# Designing a minibinder against a rubrerythrin diiron-binding domain

The target is a rubrerythrin diiron-binding domain-containing protein from Geobacteraceae.

Target sequence: MNVFDFAMKMEVESWAYYEKMAAAAKTKELKTIFSLLADSEREHHEHLALLKAGTDPNEARSVALESVKGRIRDLVGGLAPADVLRNDYDGYRHAIKAEEKSIKLYEELAEQEPDMAAAELLRRIAEEEKHHLEVIENIYDFVESPQAYLAWGEFSNLREF

Starting minibinder sequence: QRRRYPPPEERARIIADAKRKGRALMEEYQRELAAGGDEEAIYRKYYEKGLRVFLNMLIKLLQ

Every structure and every effect on binding described here is a computational prediction, not a measurement.

## Binder positions near target Phe155 and Phe161

The first trial is G22A, and the short version is that binding likely does not change from the starting design, our initial baseline. Gly22, in the binder's first helix, only grazes target Gly153 and Phe155. Alanine adds a methyl group that rests against the Phe155 ring. Elsewhere, binder Tyr47 gains contact with target Leu150, while binder Arg3 loses its packing against target Leu36 and its hydrogen bond to that residue's backbone. The exchange brings no net benefit, so glycine stays.

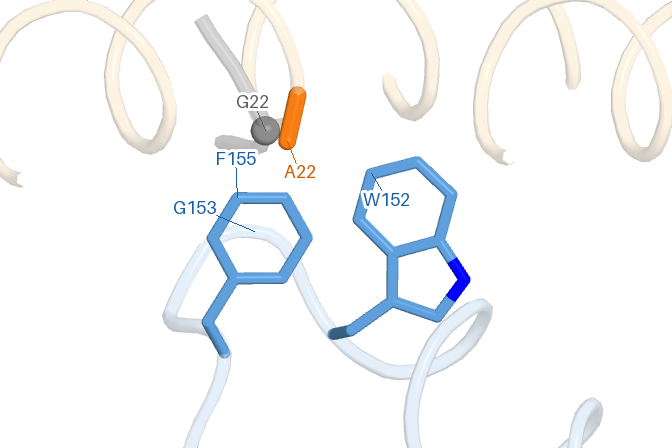
G22A is shown with the old residue in gray, the new side chain in orange, and target Trp152, Gly153 and Phe155 in blue. These views use one predicted model apiece and draw its polar contacts as dashes; only those that persist from model to model count as bonds in the text.

Incorporating L58I is not expected to alter affinity. Leu58, in the binder's second helix, lies against target Ile33 and Ile139. Isoleucine, which branches closer to the backbone, keeps Ile33 and trades Ile139 for target Val135 and Phe161. The hydrogen bond from binder Arg3 is lost again. This hydrophobic patch seems to accept either shape of nonpolar side chain, and the baseline keeps leucine.

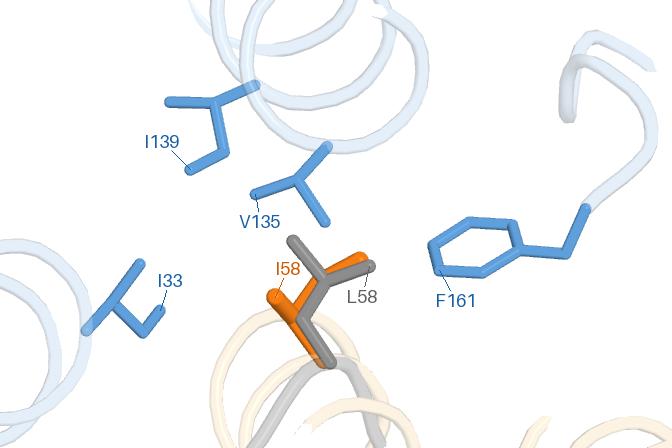
L58I is shown among target Ile33, Val135, Ile139 and Phe161.

With R11E, the binder is likely on par with the baseline. The mutation reverses a charge in the first helix, but arginine and glutamate alike only brush target Phe161, which may be why the sign matters little. In the binder's N-terminal loop, Arg4 picks up a salt bridge to target Glu43 as Arg3 lets go of target Leu36. The mutation is not kept.

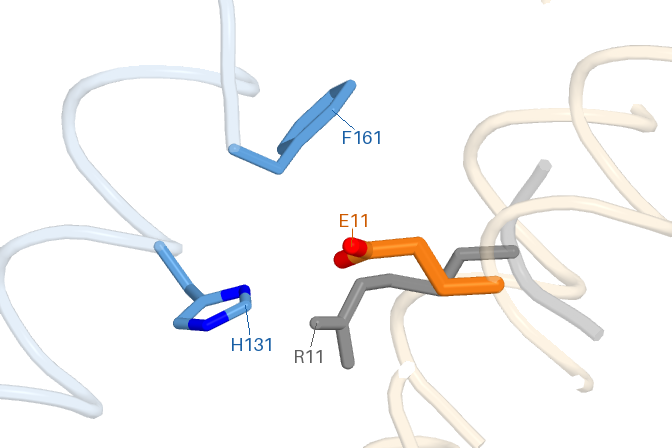
R11E is shown with target His131 and Phe161.

## The margins near target Leu150 and Glu29

In summary, L25A is predicted to be a neutral change. Neither leucine nor alanine at this first-helix position makes lasting contact with the target, so shortening the side chain removes nothing directly from the interface. Binder Gln63 gains contact with target Leu36, and the hydrogen bond from binder Arg3 disappears. That bond has now gone repeatedly without a penalty, which suggests it contributes little. Leu25 stays.

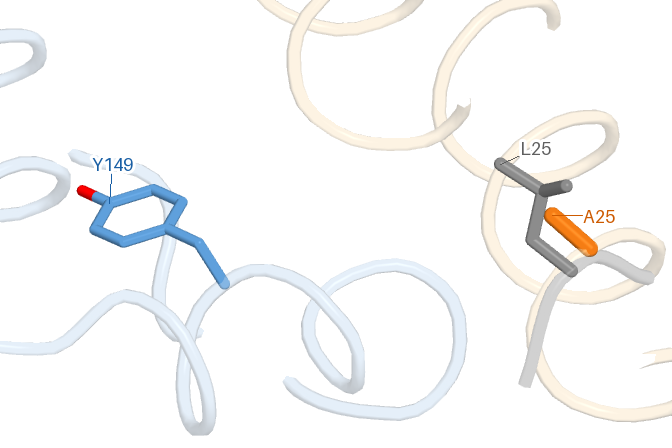
L25A is shown with target Tyr149.

Y29L is worth a look, because it is predicted to impair binding. Tyr29, in the binder's first helix, makes only glancing contact with target Leu150, and leucine has no consistent partner on the target. Binder Tyr43 also loses its contact with Leu150, and binder Arg3 leaves target Leu36. The tyrosine may help organize this edge of the binder in a way that a smaller, aliphatic side chain cannot. The baseline is unchanged.

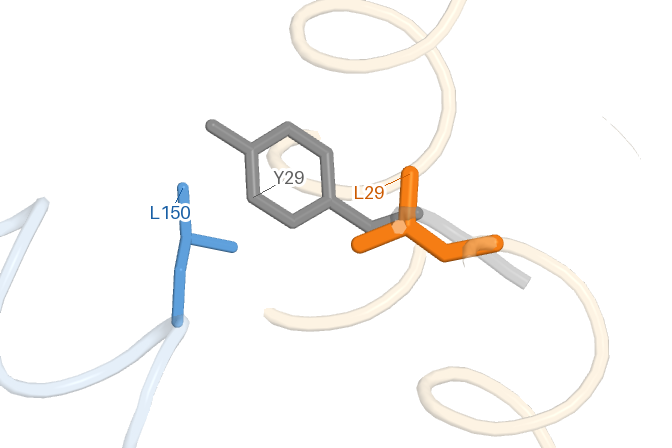
Y29L is shown with target Leu150.

For R52L, the model predicts unaltered binding. Arg52, in the binder's second helix, sits at the limit of contact with target Glu29, whereas leucine settles against it. Although arginine and glutamate carry opposite charges, giving up the positive charge has no evident cost, so this pair probably adds little to the baseline. The new packing brings no advantage either, and arginine remains.

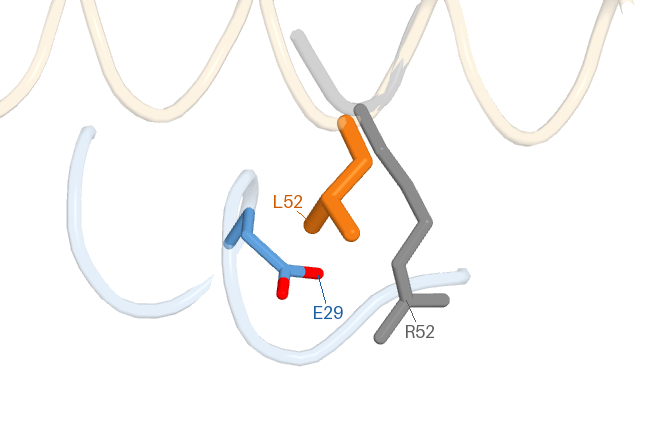
R52L is shown with target Glu29.

The short version for Y29A is likely worse binding. Alanine gives up the light contact between binder Tyr29 and target Leu150. Binder Ile15 also loses target Leu158, and the hydrogen bond from binder Arg3 goes. Two smaller replacements have now fared worse than tyrosine, which its slight direct contact hardly explains. A role for the ring in supporting the binder's own shape would fit both, and Tyr29 is retained.

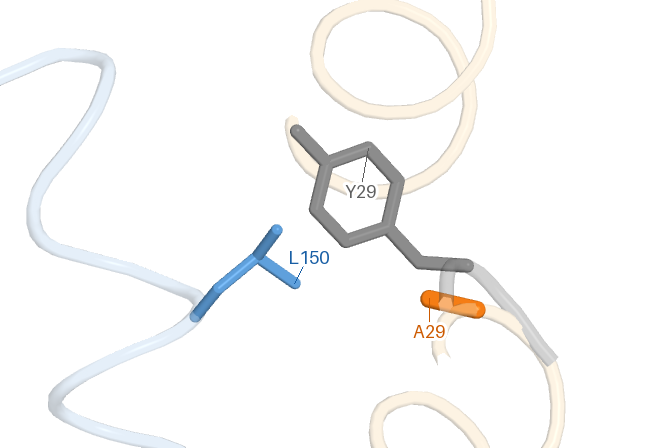
Y29A is shown with target Leu150.

## Along the binder's second helix

Incorporating L58R is expected to reduce affinity. Binder Leu58 covers target Ile33 and Ile139, but arginine lies along target Glu134, Val135 and Asn138, forming a salt bridge to Glu134 and a hydrogen bond to Asn138. Binder Ile15 also loses target Leu158. Since isoleucine is tolerated here, the likely lesson is that new polar bonds, which must compete with water, do not repay the loss of hydrophobic burial. Leucine stays.

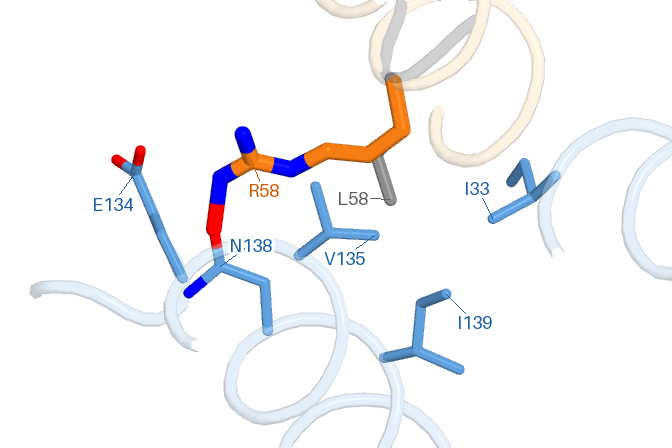
L58R is shown among target Ile33, Glu134, Val135, Asn138 and Ile139.

A binder carrying G50Y likely holds about as tightly as the baseline. Binder Gly50 has only marginal contact with target Phe142, Tyr149 and Phe155. Tyrosine reaches across to target Leu150, Gly153 and Phe155, and binder Gln63 gains target Leu36. There is apparently room for a large ring, but the contacts do not explain why filling the space earns nothing. The mutation is set aside.

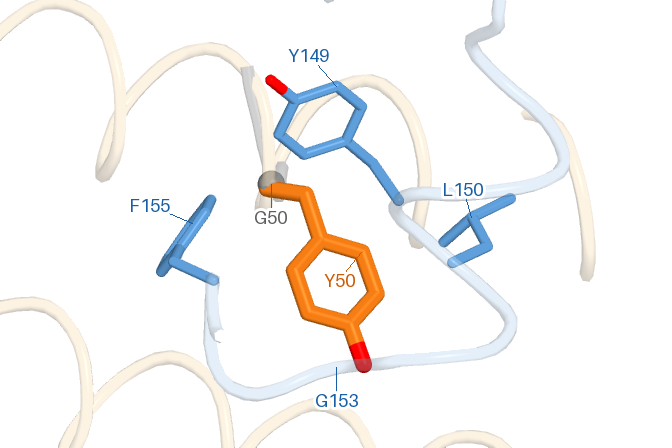
G50Y is shown with target Tyr149, Leu150, Gly153 and Phe155.

M57V sums up as a predicted setback. Binder Met57 extends to target Leu158, while the shorter valine makes no stable contact with the target. Binder Phe54 picks up Leu158, but that evidently does not compensate. Methionine's long, flexible side chain probably supplies useful reach, and valine's branching next to the backbone also tends to suit a helix less well. Met57 is kept.

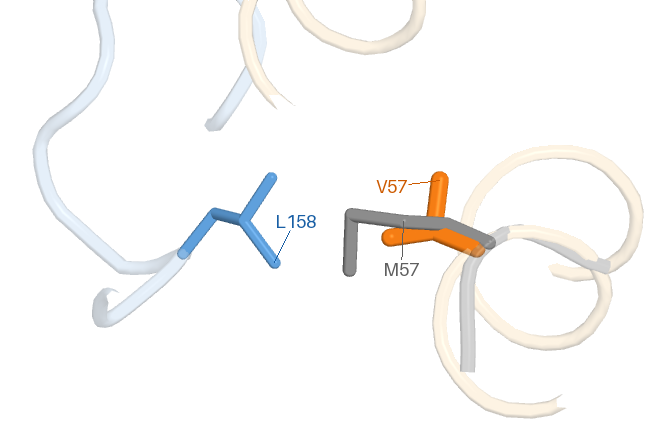
M57V is shown with target Leu158.

I59Y deserves a look, because it is predicted to impair binding severely. Binder Ile59 nestles against Glu29, Thr32 and Ile33 on one target helix. With tyrosine, the binder can no longer be placed reliably on the target, so there are no trustworthy new contacts to examine. A plausible inference is that the long, rigid ring does not fit where a compact side chain lets the helices meet. The baseline keeps isoleucine.

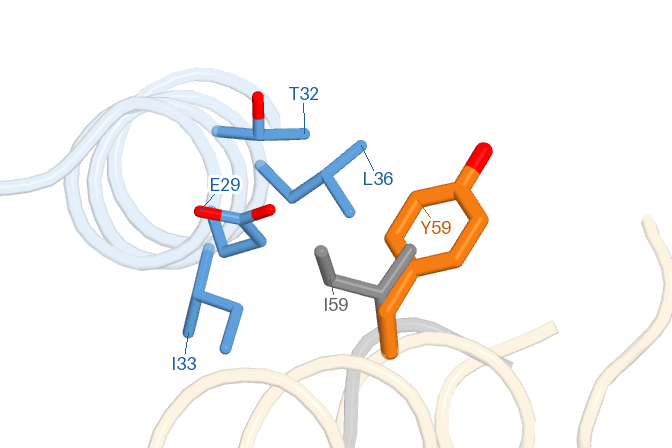
I59Y is shown with target Glu29, Thr32, Ile33 and Leu36.

The modelled result for R52K is unaltered binding. Lysine keeps the positive charge and leans against target Glu29, which binder Arg52 only skims. Leucine makes the same contact with the same outcome, so this position appears tolerant of both charged and nonpolar side chains. Arg52 remains in the baseline.

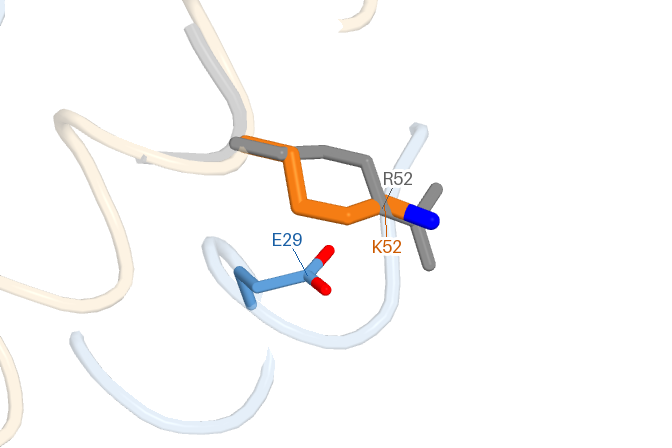
R52K is shown with target Glu29.

## The target surface from Phe142 to Phe155

For M26Y, the short version is likely no change in binding. Met26, in the binder's first helix, contacts target Leu150 and Gly153. Tyrosine preserves both, adds packing against target Ala151 and forms a hydrogen bond to its backbone, while binder Gln63 gains target Leu36. The new bond may do little more than replace one to water. Methionine stays.

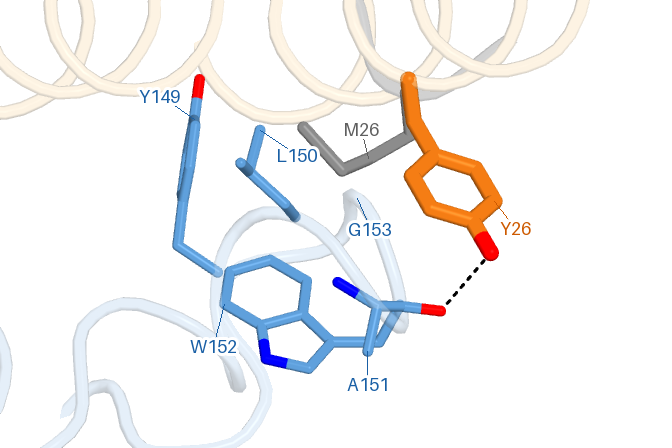
M26Y is shown with target Tyr149, Leu150, Ala151, Trp152 and Gly153.

Incorporating L51E is predicted to boost affinity greatly, and this design becomes the baseline. Leu51, in the binder's second helix, rests against target Phe142, and glutamate does the same. The contacts change elsewhere: binder Tyr5 gains target His132, binder Tyr47 gains target Leu150, and binder Phe54 gains target Leu158. Meanwhile, binder Ile15 loses Leu158 and binder Arg3 releases target Leu36.

The local contacts do not explain so large a gain, since the glutamate forms no salt bridge with the target. Its methylene groups may be enough to meet the Phe142 ring while its charged tip favors water, perhaps letting the binder seat itself a little differently.

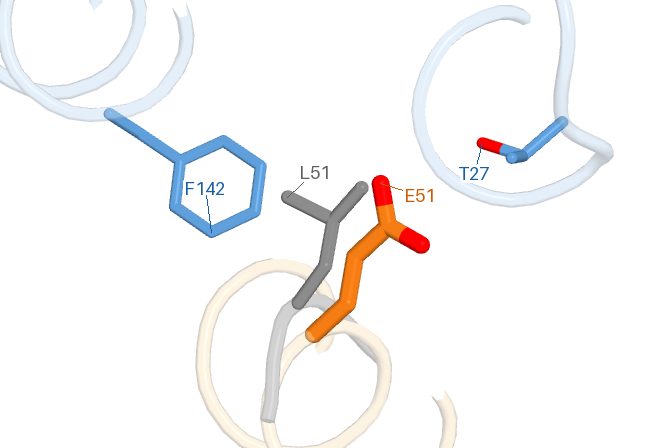
L51E is shown with target Thr27 and Phe142.

With G22A added to the Glu51 design, the binder is likely looser than the baseline. Alanine presses against both target Gly153 and Phe155, which glycine only grazes. Binder Lys19 loses target Glu154, and binder Tyr5 loses its recently gained contact with target His132. The same mutation is neutral in the starting design, so its effect depends on the background. Perhaps the interface now has less room for a methyl group. Gly22 is retained.

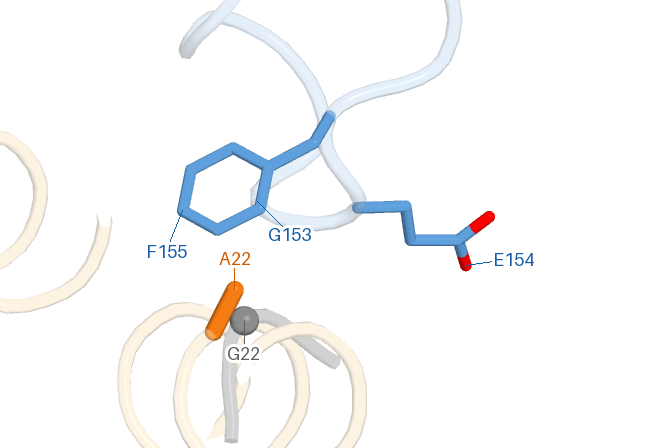
G22A is shown with target Gly153, Glu154 and Phe155.

The summary for M26L is a computed setback. In the current baseline, binder Met26 lies across target Leu150, Ala151 and Gly153. Leucine loses that packing and merely brushes target Trp152, and binder Tyr5 loses target His132. A new salt bridge from binder Arg2 to target Glu43 and contact between binder Gln63 and target Leu36 do not offset this. Given the earlier tolerance of tyrosine, reach seems to matter more here than hydrophobicity alone. Met26 stays.

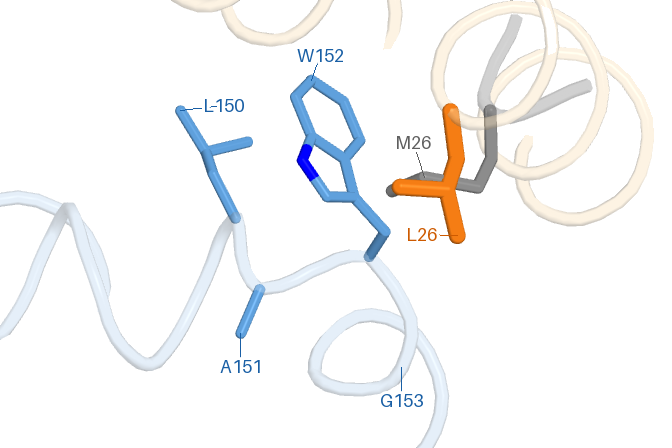
M26L is shown with target Leu150, Ala151, Trp152 and Gly153.

## The binder's N-terminal loop and first helix

R4K is worth a look, because it is predicted to improve binding. Arg4, in the binder's loop, has no persistent target contact in the baseline. Lysine forms a hydrogen bond to target Ser40 and salt bridges to target Glu43 and Glu128, and it also lies against Glu128. Binder Phe54 loses a contact with target Tyr149. Because the charge is unchanged, geometry is the likely cause: lysine's compact amino group may fit between these partners better than arginine's broad, flat tip. R4K joins L51E in the baseline.

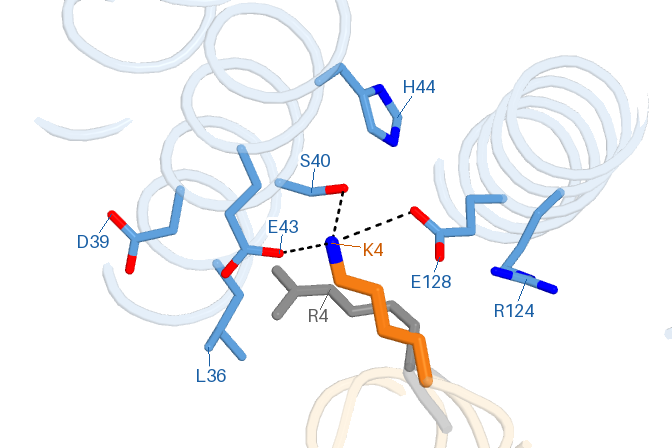
R4K is shown with nearby target residues, including Ser40, Glu43 and Glu128.

For A18K, the model predicts strongly impaired binding. Ala18, in the binder's first helix, makes only faint contact with target Phe155 in this baseline. Lysine lies against target Phe155 and Leu158 and forms a hydrogen bond to the backbone of target Glu154, while binder Gln63 gains target Leu36. However, binder Tyr5, Tyr47 and Val53 lose their respective contacts with target His132, Leu150 and Phe155. The long side chain may act as a wedge, making local contacts at the expense of the wider fit. Alanine is kept.

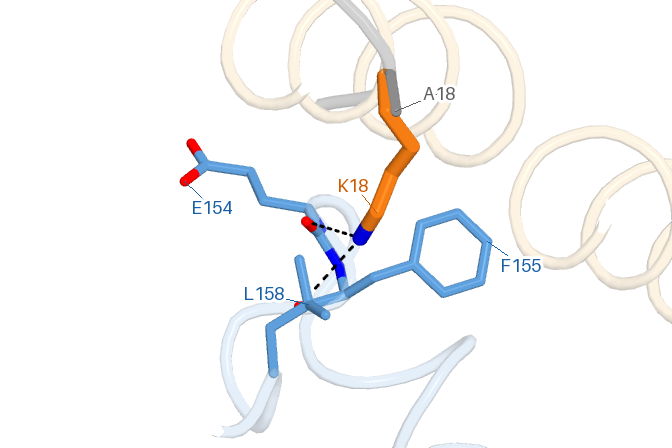
A18K is shown with target Glu154, Phe155 and Leu158.

## The whole interface

The best design overall carries R4K and L51E. It is predicted to bind far better than the starting design, and its interface is modelled with confidence.

Final minibinder sequence: QRRKYPPPEERARIIADAKRKGRALMEEYQRELAAGGDEEAIYRKYYEKGERVFLNMLIKLLQ

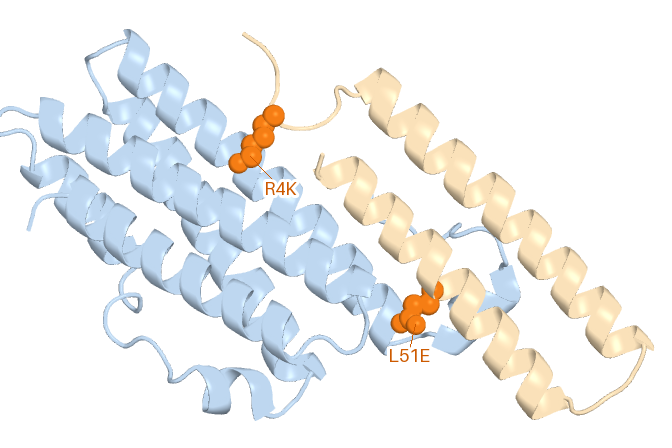
The final complex is shown with the target in pale blue, the binder in pale orange, and the side chains changed by R4K and L51E as orange spheres.

The predictions favor a hydrophobic face on the binder's second helix. Binder Leu55, Leu58, Ile59 and Leu62 gather around target Ile33, while binder Phe54 links target Ile139 and Phe142 to Phe155 and Leu158. Binder Tyr43 and Tyr47 extend this face to target Leu150. Of these binder positions, only 58 and 59 are tested: leucine or isoleucine suits 58 better than arginine, and isoleucine suits 59 far better than tyrosine.

Against the target's stretch from Leu150 to Leu158, the predictions favor side chains with reach at binder positions 26 and 57, where methionine serves, along with tyrosine at 29 and small residues at 18 and 22. They also favor glutamate at binder position 51, for reasons the contacts leave open, and lysine at 4, between target Glu43 and Glu128. Binder positions 11, 25, 50 and 52 tolerate the substitutions tried in the starting design.

The changes to avoid, by these predictions, are putting a charge on the hydrophobic patch around target Ile33, shortening binder Met26, Tyr29 or Met57, and enlarging binder Ala18, Ile59 or, once Glu51 is present, Gly22. Extra contacts at a mutated residue are a poor guide on their own, so weigh them against what the rest of the interface gives up.